Designing an antibody Fv against a DUF2171 domain-containing protein

This site on a DUF2171 domain-containing protein from Alphaproteobacteria poses a problem of mixed chemistry. Acidic and basic side chains sit close together, largely on loops, with few hydrophobic residues among them. A binder must meet both kinds of charge and replace the hydrogen bonds to water that binding removes.

Target sequence: MTADIFAIREHMEVIGKDGRHVGEVDHVLDRDIKLTRRDSEAIDGKHHLIPLDWVERVAPNERKVFLSCTQAEAEQRWRPVQ

Starting heavy and light variable domains: VH: QVQLVQSGAEVKKPGSSVKVSCKASGGTFSTFVFSWVRQAPGQGLEWMGWINPLRGETNYAQKFQGRVIITADESSNTAYMELNSLKSEDTAVYYCAKIEKRSRYGGGGGGSVIDPIWGQGTMVTVSS VL: DIVLTQTPLSLPVSLGDQASISCRSSQSDDDDSEEPVAHWYLQKPGQSPKLLIYKTSNRASGVPDRFSGSGSGTDFTLKISRVEAEDLGVYFCSQINHRGTYTFGAGTKLELK

The predicted pose of the binder on its target:
């Protein structure tokens, strides 16, 4: 099953399968979405990477990217950019 | 509601080490970073470093690199800060802080709510 | 590393006054192109610091609306519309860089005349 990852654009909201906010798209990389620092500025200050494999659905008209995991699962498994 | 309780005050000699504990109760121990901040008497806040307990990742302020070791023990919900080679200028109150982040539902226009929780502070006095 | 310069270092007020505290950042413009933000803490005597404002303008939970934050570029401001006794203490601005390094300003002591 292939989500339309080519519809992912800067500033789209990334949402877990539980409907909760995960982050905002900064750039799409080869295998990952790089999130902006907006949701980490008061925590670790780093960008985080969401694997494209976690993307369940892209809704360009809503400006949203939906993950197959919950917000909590994403934040437990995502990787910081070093 | 999360609370952070730190170990008691300590008096140390120059050249020794101190290890301050910070026990979290309530909430989720491993969700985000534990940060350590110190404050010398009459002075401002000075960030020392943080640990992400889930990954074991640490980040230290350059000033303390090589002297500070921050660790965490998930089984006891406790973070630790060890400062080595103590000098008189290390006399300070040492705080731990944990960021609680609650994500809102998407489409609301706002990101997560940030709620930092601070420990009560631990006075460390370094004197001859 | 970021350097945060707060002005003034001491701010004597009467209760009911407006108060304004500035924080200027040395943060570089080439730091990943995101708009810089600052956070504000209040430390009352004998207490741990408490977050007031995060990401420049967002009030933390339980913070009265007489507190407001603003800023753009490298200049950030905290305003108190009517100072109350519970607002006295030391105010710190802070930033975190993209490598996860925190910096605090030197603090501004809000005190009675």
């Amino acid at each position: 099953m292939t989500a339309d990852i080519f519809a992912i654009r800067e500033h789209m909201e990334v949402i877990g399968k539980d409907g909760r906010h995960v982050g905002e798209v900064d750039h799409v990389l080869d295998r990952d979405i790089k999130l902006t620092r907006r949701d980490s500025e008061a925590i670790d200050g780093k960008h985080h990477l969401i694997p494209l494999d976690w993307v369940e659905r892209v809704a360009p008209n809503e400006r949203k990217v939906f993950l197959s995991c919950t917000q909590a699962e994403a934040e437990q498994r995502w990787r910081p950019v070093q | 509601q999360v609370q952070l309780v730190q170990s008691g005050a300590e008096v140390k000699k120059p050249g020794s080490s101190v290890k301050v504990s910070c026990k979290a109760s309530g909430g989720t121990f491993s969700t985000f970073v534990f940060s350590w901040v110190r404050q010398a008497p009459g002075q401002g806040l000075e960030w020392m470093g943080w640990i992400n307990p889930l990954r074991g990742e640490t980040n230290y302020a350059q000033k303390f690199q090589g002297r500070v070791i921050i660790t965490a023990d998930e089984s006891s919900n406790t973070a630790y800060m060890e400062l080595n080679s103590l000098k008189s200028e290390d006399t300070a109150v040492y705080y731990c802080a944990k960021i609680e982040k609650r994500s809102r539902y998407g489409g609301g226009g706002g990101g997560s709510v940030i709620d930092p929780i601070w420990g009560q502070g631990t006075m460390v006095t370094v004197s001859s | 590393d970021i350097v945060l310069t707060q002005t003034p270092l001491s701010l004597p007020v009467s209760l009911g006054d407006q108060a304004s505290i500035s924080c200027r950042s040395s943060q570089s413009d080439d730091d990943d192109s995101e708009e810089p933000v600052a956070h504000w803490y209040l430390q009352k005597p004998g207490q741990s610091p408490k977050l007031l404002i995060y990401k420049t303008s967002n009030r933390a939970s339980g913070v009265p609306d007489r507190f407001s934050g603003s800023g753009s570029g490298t200049d950030f401001t905290l305003k108190i519309s009517r100072v109350e006794a519970e607002d006295l203490g030391v105010y710190f601005c802070s930033q975190i860089n993209h490598r996860g390094t925190y910096t605090f300003g030197a603090g501004t002591k809000l005190e009675l005349k």

Numbering is sequential along each chain and follows no antibody scheme. All structures and changes in binding described here are computed, not measured.

Trial 1. Binding with light-chain R99D is predicted to worsen sharply. Arg99, in CDR-L3, only grazes target Lys46, and the aspartate variant cannot be placed reliably on the target. An acid near a lysine might seem favorable, and the contacts do not explain the loss.

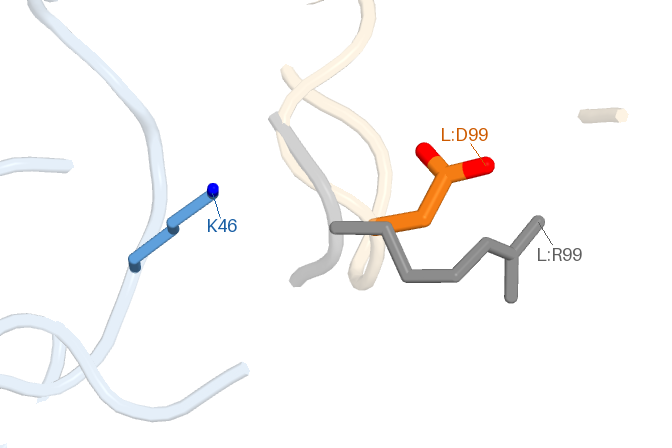
Light-chain R99D overlaid on the earlier pose near target Lys46, with the old side chain gray, the new one orange and target residues blue. Here and below, any dashes link polar atoms that lie close in one sampled model; the text goes by what most predictions agree on, which may be fewer bonds.

Trial 2. Two changes are made, heavy-chain G106P and light-chain D32L, and the predicted outcome is a large decline. Gly106 in CDR-H3 has a backbone hydrogen bond with target Gly19, and Asp32 in CDR-L1 hydrogen-bonds to target His47. The variant has no dependable pose. Proline lacks a backbone NH and leucine lacks a polar side chain, so either could be responsible.

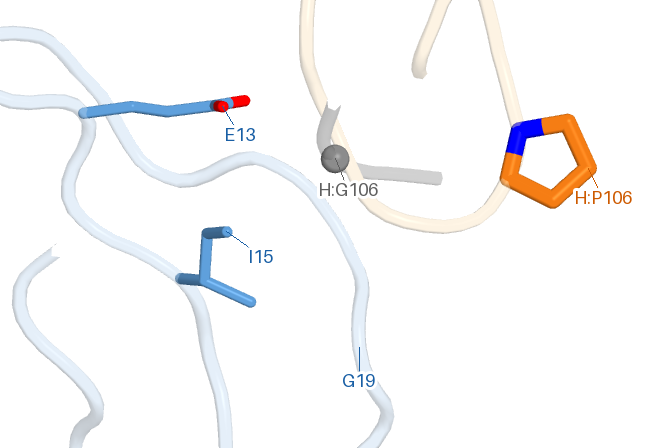
Heavy-chain G106P overlaid on the earlier pose near target Glu13, Ile15 and Gly19.

Trial 3. The heavy-chain G106S variant, modelled with the target, appears to bind more strongly. Serine keeps the backbone bond to target Gly19, adds hydrogen bonds to Glu13 and Lys64, and rests against Ile15, although neighboring heavy-chain Gly107 loses its bond to Glu13. A hydroxyl can both donate and accept, which probably suits this pair of opposite charges. This becomes the best design so far.

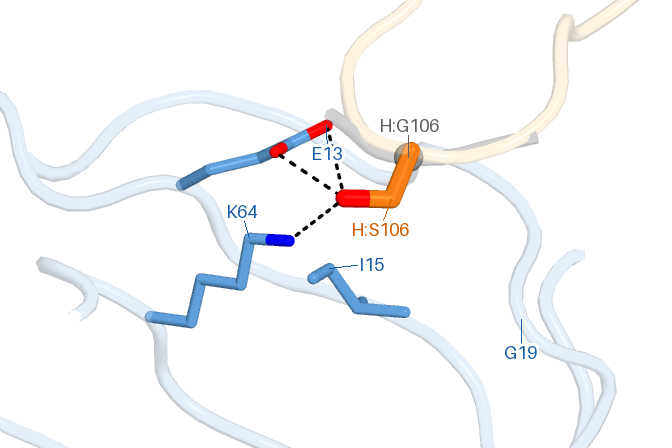
Heavy-chain G106S with target Glu13, Ile15, Gly19 and Lys64.

Trial 4. Predicted binding with light-chain S33E and E34D worsens. In CDR-L1, Ser33 has no steady contact, whereas Glu33 lies near target Asp26. Asp34 keeps the glutamate's contacts with target Thr36 and Arg37 and is also near Asp26. Repulsion from the added acid is a plausible cause, though neither change is tested alone.

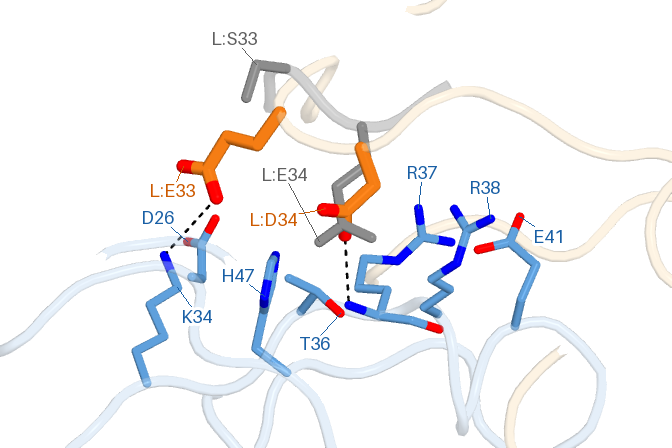
Light-chain S33E and E34D with target Asp26, Thr36, Arg37 and Glu41.

Trial 5. Heavy-chain Y105Q and S106F are made together, and the computed result is a decline. Gln105 still touches target Arg20 but loses the tyrosine's hydrogen bond to it and the contact with Gly19. Phe106 keeps only the backbone bond to Gly19. Losing serine's bonds to Glu13 and Lys64 probably matters, but the two changes cannot be separated.

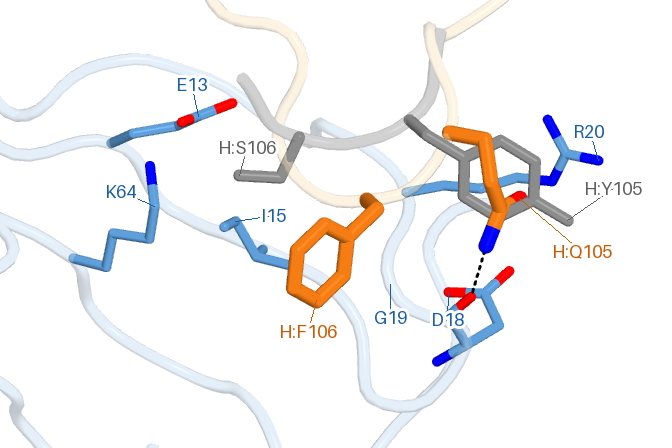
Heavy-chain Y105Q and S106F with target Glu13, Ile15, Gly19, Arg20 and Lys64.

Trial 6. The variant with heavy-chain E57K and light-chain R99S is modelled as a far weaker binder. Glu57 in CDR-H2 forms a salt bridge with target Lys46 while lying near Asp44, and the variant yields no trustworthy complex. Lysine would turn that bridge into repulsion. However, both variants lacking light-chain Arg99 fare badly, so the charge reversal may not be the cause.

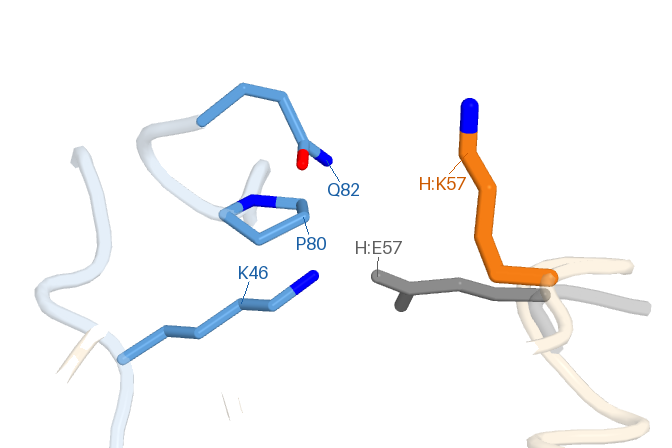
Heavy-chain E57K overlaid on the earlier pose near target Lys46, Pro80 and Gln82.

Trial 7. Binding with heavy-chain L54F and light-chain N97Y is expected to worsen greatly. Leu54 in CDR-H2 rests against target Gln76, and the backbone of Asn97 in CDR-L3 hydrogen-bonds to target Arg37. The variant finds no convincing pose. Either ring might be too bulky for its position.

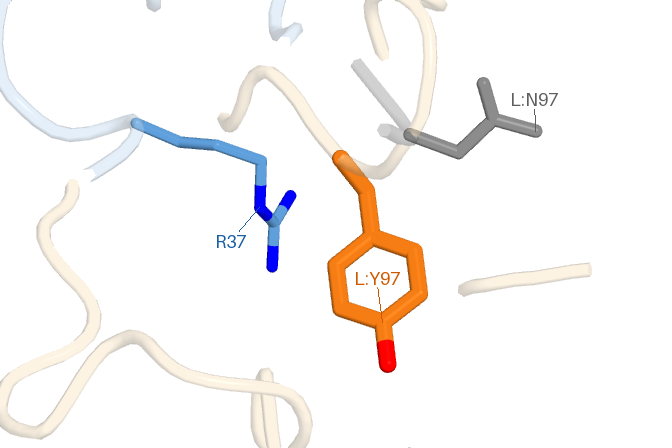
Light-chain N97Y with target Arg37.

Trial 8. The change is heavy-chain K101N, and the predicted outcome is a decline. Lys101 in CDR-H3 forms a salt bridge with target Glu75, hydrogen-bonds to the Asp39 backbone and lies against Ile43. Asparagine merely brushes Asp39 and Ile43, and nearby heavy-chain Ser103 loses contacts with Arg20 and Gln71. The position seems to need lysine's reach and charge.

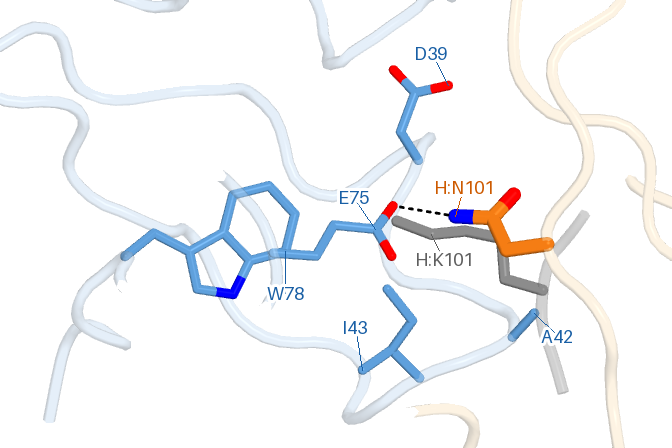
Heavy-chain K101N with target Asp39, Ile43 and Glu75.

Trial 9. The light-chain N97W variant appears, in the model, to bind far more weakly. Asn97's backbone bond to target Arg37 need not depend on its side chain, yet no reliable complex emerges. Together with the tyrosine variant, this suggests that a large ring crowds or reshapes CDR-L3.

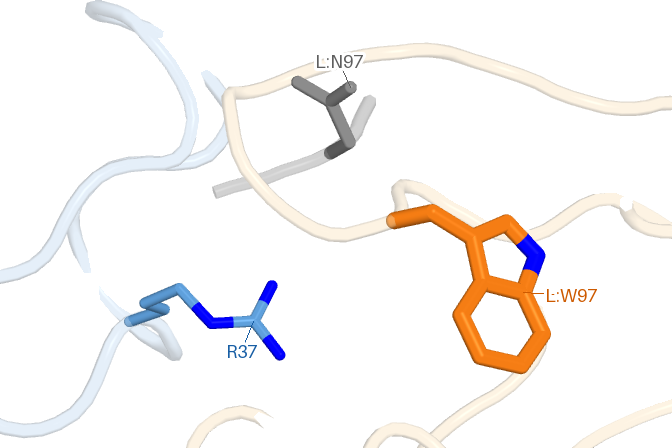
Light-chain N97W with target Arg37.

Trial 10. Predicted binding with light-chain E35R worsens. Glu35 in CDR-L1 only skims target Arg38 and Glu41, and arginine makes no lasting contact. The acid may offer loose attraction to Arg38, but such faint contacts explain little.

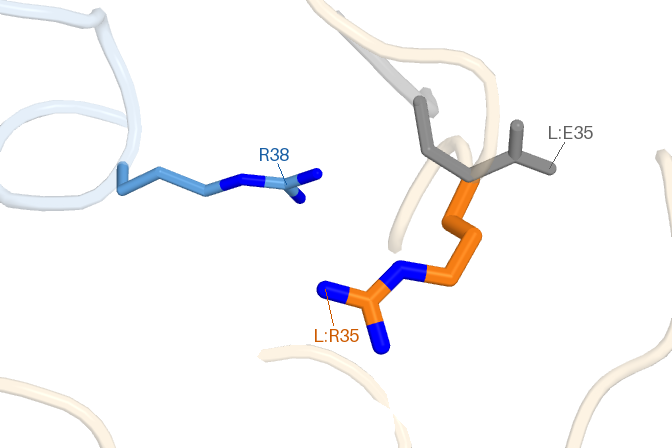
Light-chain E35R with target Arg38.

Trial 11. Two heavy-chain changes are made, I99Y and Y105R, and the predicted outcome is a large improvement. Tyr99 in CDR-H3 lies against target Ile43, as isoleucine does. Arg105 gives up the tyrosine's contacts with Gly19 and Arg20 and sits near Arg20's like charge. Heavy-chain Lys101 trades its backbone partner from Asp39 to Val22 and rests against Asp39 and Glu75. The larger ring at 99 may seat the loop better, but the contacts do not clearly explain the gain, and neither change is isolated. Both carry forward, with Ser106, in the best design so far.

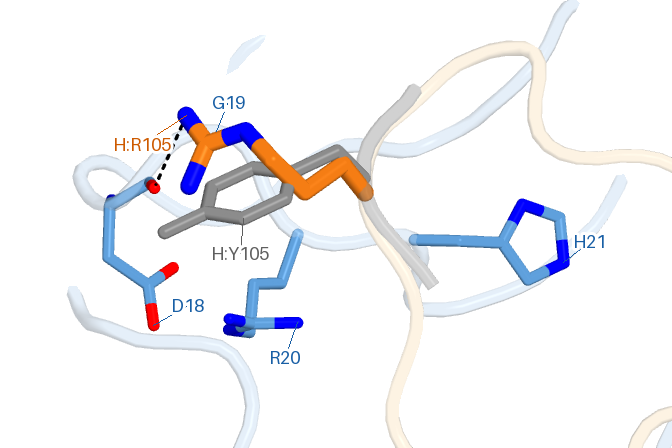
Heavy-chain Y105R with target Asp18, Gly19, Arg20 and His21.

Trial 12. The variant with heavy-chain R104H and light-chain Y102R is modelled as a weaker binder. His104 in CDR-H3 keeps the backbone bond and packing with target His21, but loses arginine's other hydrogen bond to His21 and its salt bridge with Asp39. In CDR-L3, Arg102 bonds to the target Ala42 backbone, giving up tyrosine's hydrogen bond and packing with Ile43. Either loss could account for the decline.

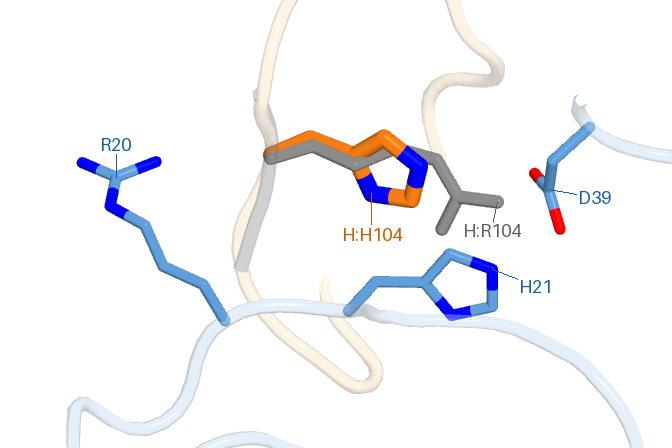
Heavy-chain R104H with target Arg20, His21 and Asp39.

Trial 13. Binding with heavy-chain F32L is predicted to worsen sharply. Phe32 in CDR-H1 hardly reaches target Ile43, and leucine actually makes fuller contact. Elsewhere, heavy-chain Thr31 loses its side-chain hydrogen bond to Glu75, and Lys101 its bond to Val22. The ring may support the surrounding loops, since the direct contact does not explain the result.

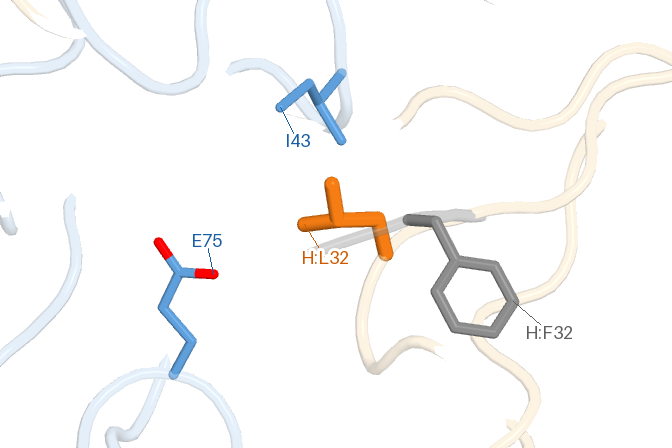
Heavy-chain F32L with target Ile43 and Glu75.

Trial 14. The change is heavy-chain R104S, and the computed outcome is a large decline. Serine keeps only the backbone bond with target His21, losing the other His21 contacts and the Asp39 salt bridge. Heavy-chain Ser112 picks up a hydrogen bond to Asp39, apparently a poor substitute. This isolated change supports a need for a long, positive side chain here, in keeping with the histidine variant.

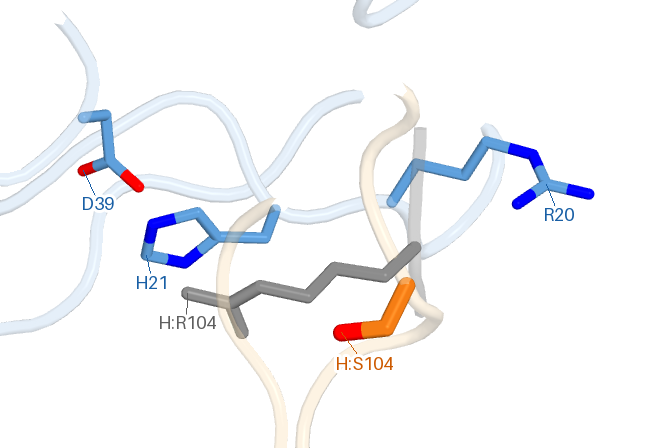
Heavy-chain R104S with target Arg20, His21 and Asp39.

Trial 15. The heavy-chain G107R variant, modelled in the complex, seems a far weaker binder. The Gly107 backbone hydrogen-bonds to target Glu13, whereas arginine holds no steady contact, and heavy-chain Arg104 loses part of its hold on His21. Glycine may permit a loop shape that arginine disfavors.

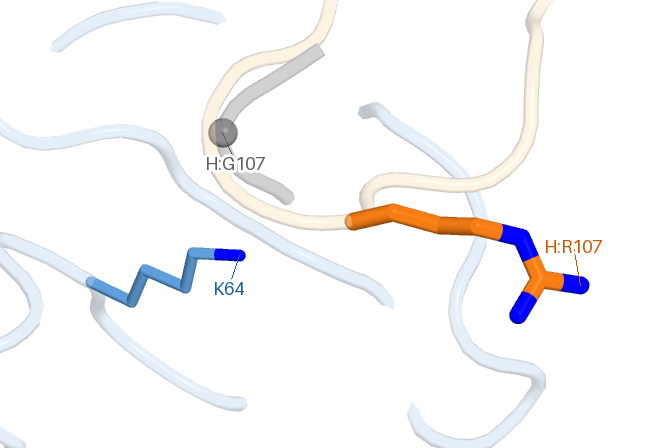
Heavy-chain G107R near target Lys64, with the earlier binder overlaid on the new pose.

The best design overall comes from trial 11 and carries heavy-chain I99Y, Y105R and G106S. Its predicted binding is far better than the starting design's, with moderate confidence in the modelled interface.

Final sequences: VH: QVQLVQSGAEVKKPGSSVKVSCKASGGTFSTFVFSWVRQAPGQGLEWMGWINPLRGETNYAQKFQGRVIITADESSNTAYMELNSLKSEDTAVYYCAKYEKRSRRSGGGGGSVIDPIWGQGTMVTVSS VL: DIVLTQTPLSLPVSLGDQASISCRSSQSDDDDSEEPVAHWYLQKPGQSPKLLIYKTSNRASGVPDRFSGSGSGTDFTLKISRVEAEDLGVYFCSQINHRGTYTFGAGTKLELK

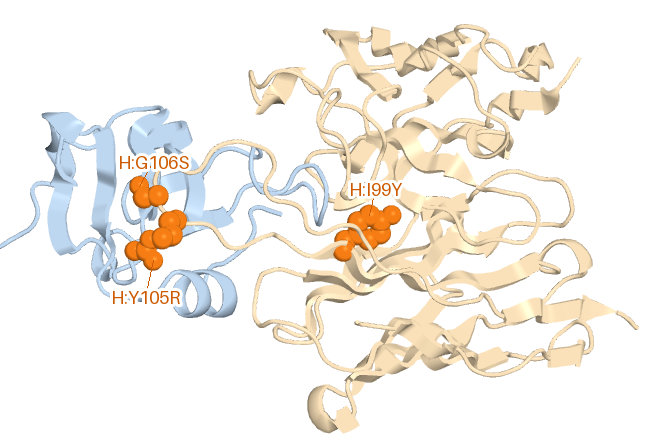
The final complex, with the target pale blue, the binder pale orange and side chains that differ from the start as orange spheres.

The predictions favor a heavy-chain CDR-H3 with long, positive side chains at 101 and 104, facing target Glu75 and Asp39. They also favor a small hydroxyl at 106 for Glu13 and Lys64, glycine at 107, and Tyr99 with Arg105, supported only as a pair. Target Ile43 provides a hydrophobic center, met by heavy-chain Val33 and Tyr99 and light-chain Ile96 and Tyr102. In the model, light-chain Asp29 and Asp32 pair with target Arg37, and heavy-chain Glu57 with Lys46, although no trial isolates these contributions.

The predictions disfavor large rings at light-chain 97 and, less certainly, extra acid near target Asp26 or proline or phenylalanine at heavy-chain 106. They also favor keeping heavy-chain Phe32 and light-chain Glu35 and Arg99, whose replacement lowers predicted binding even though they scarcely meet the target.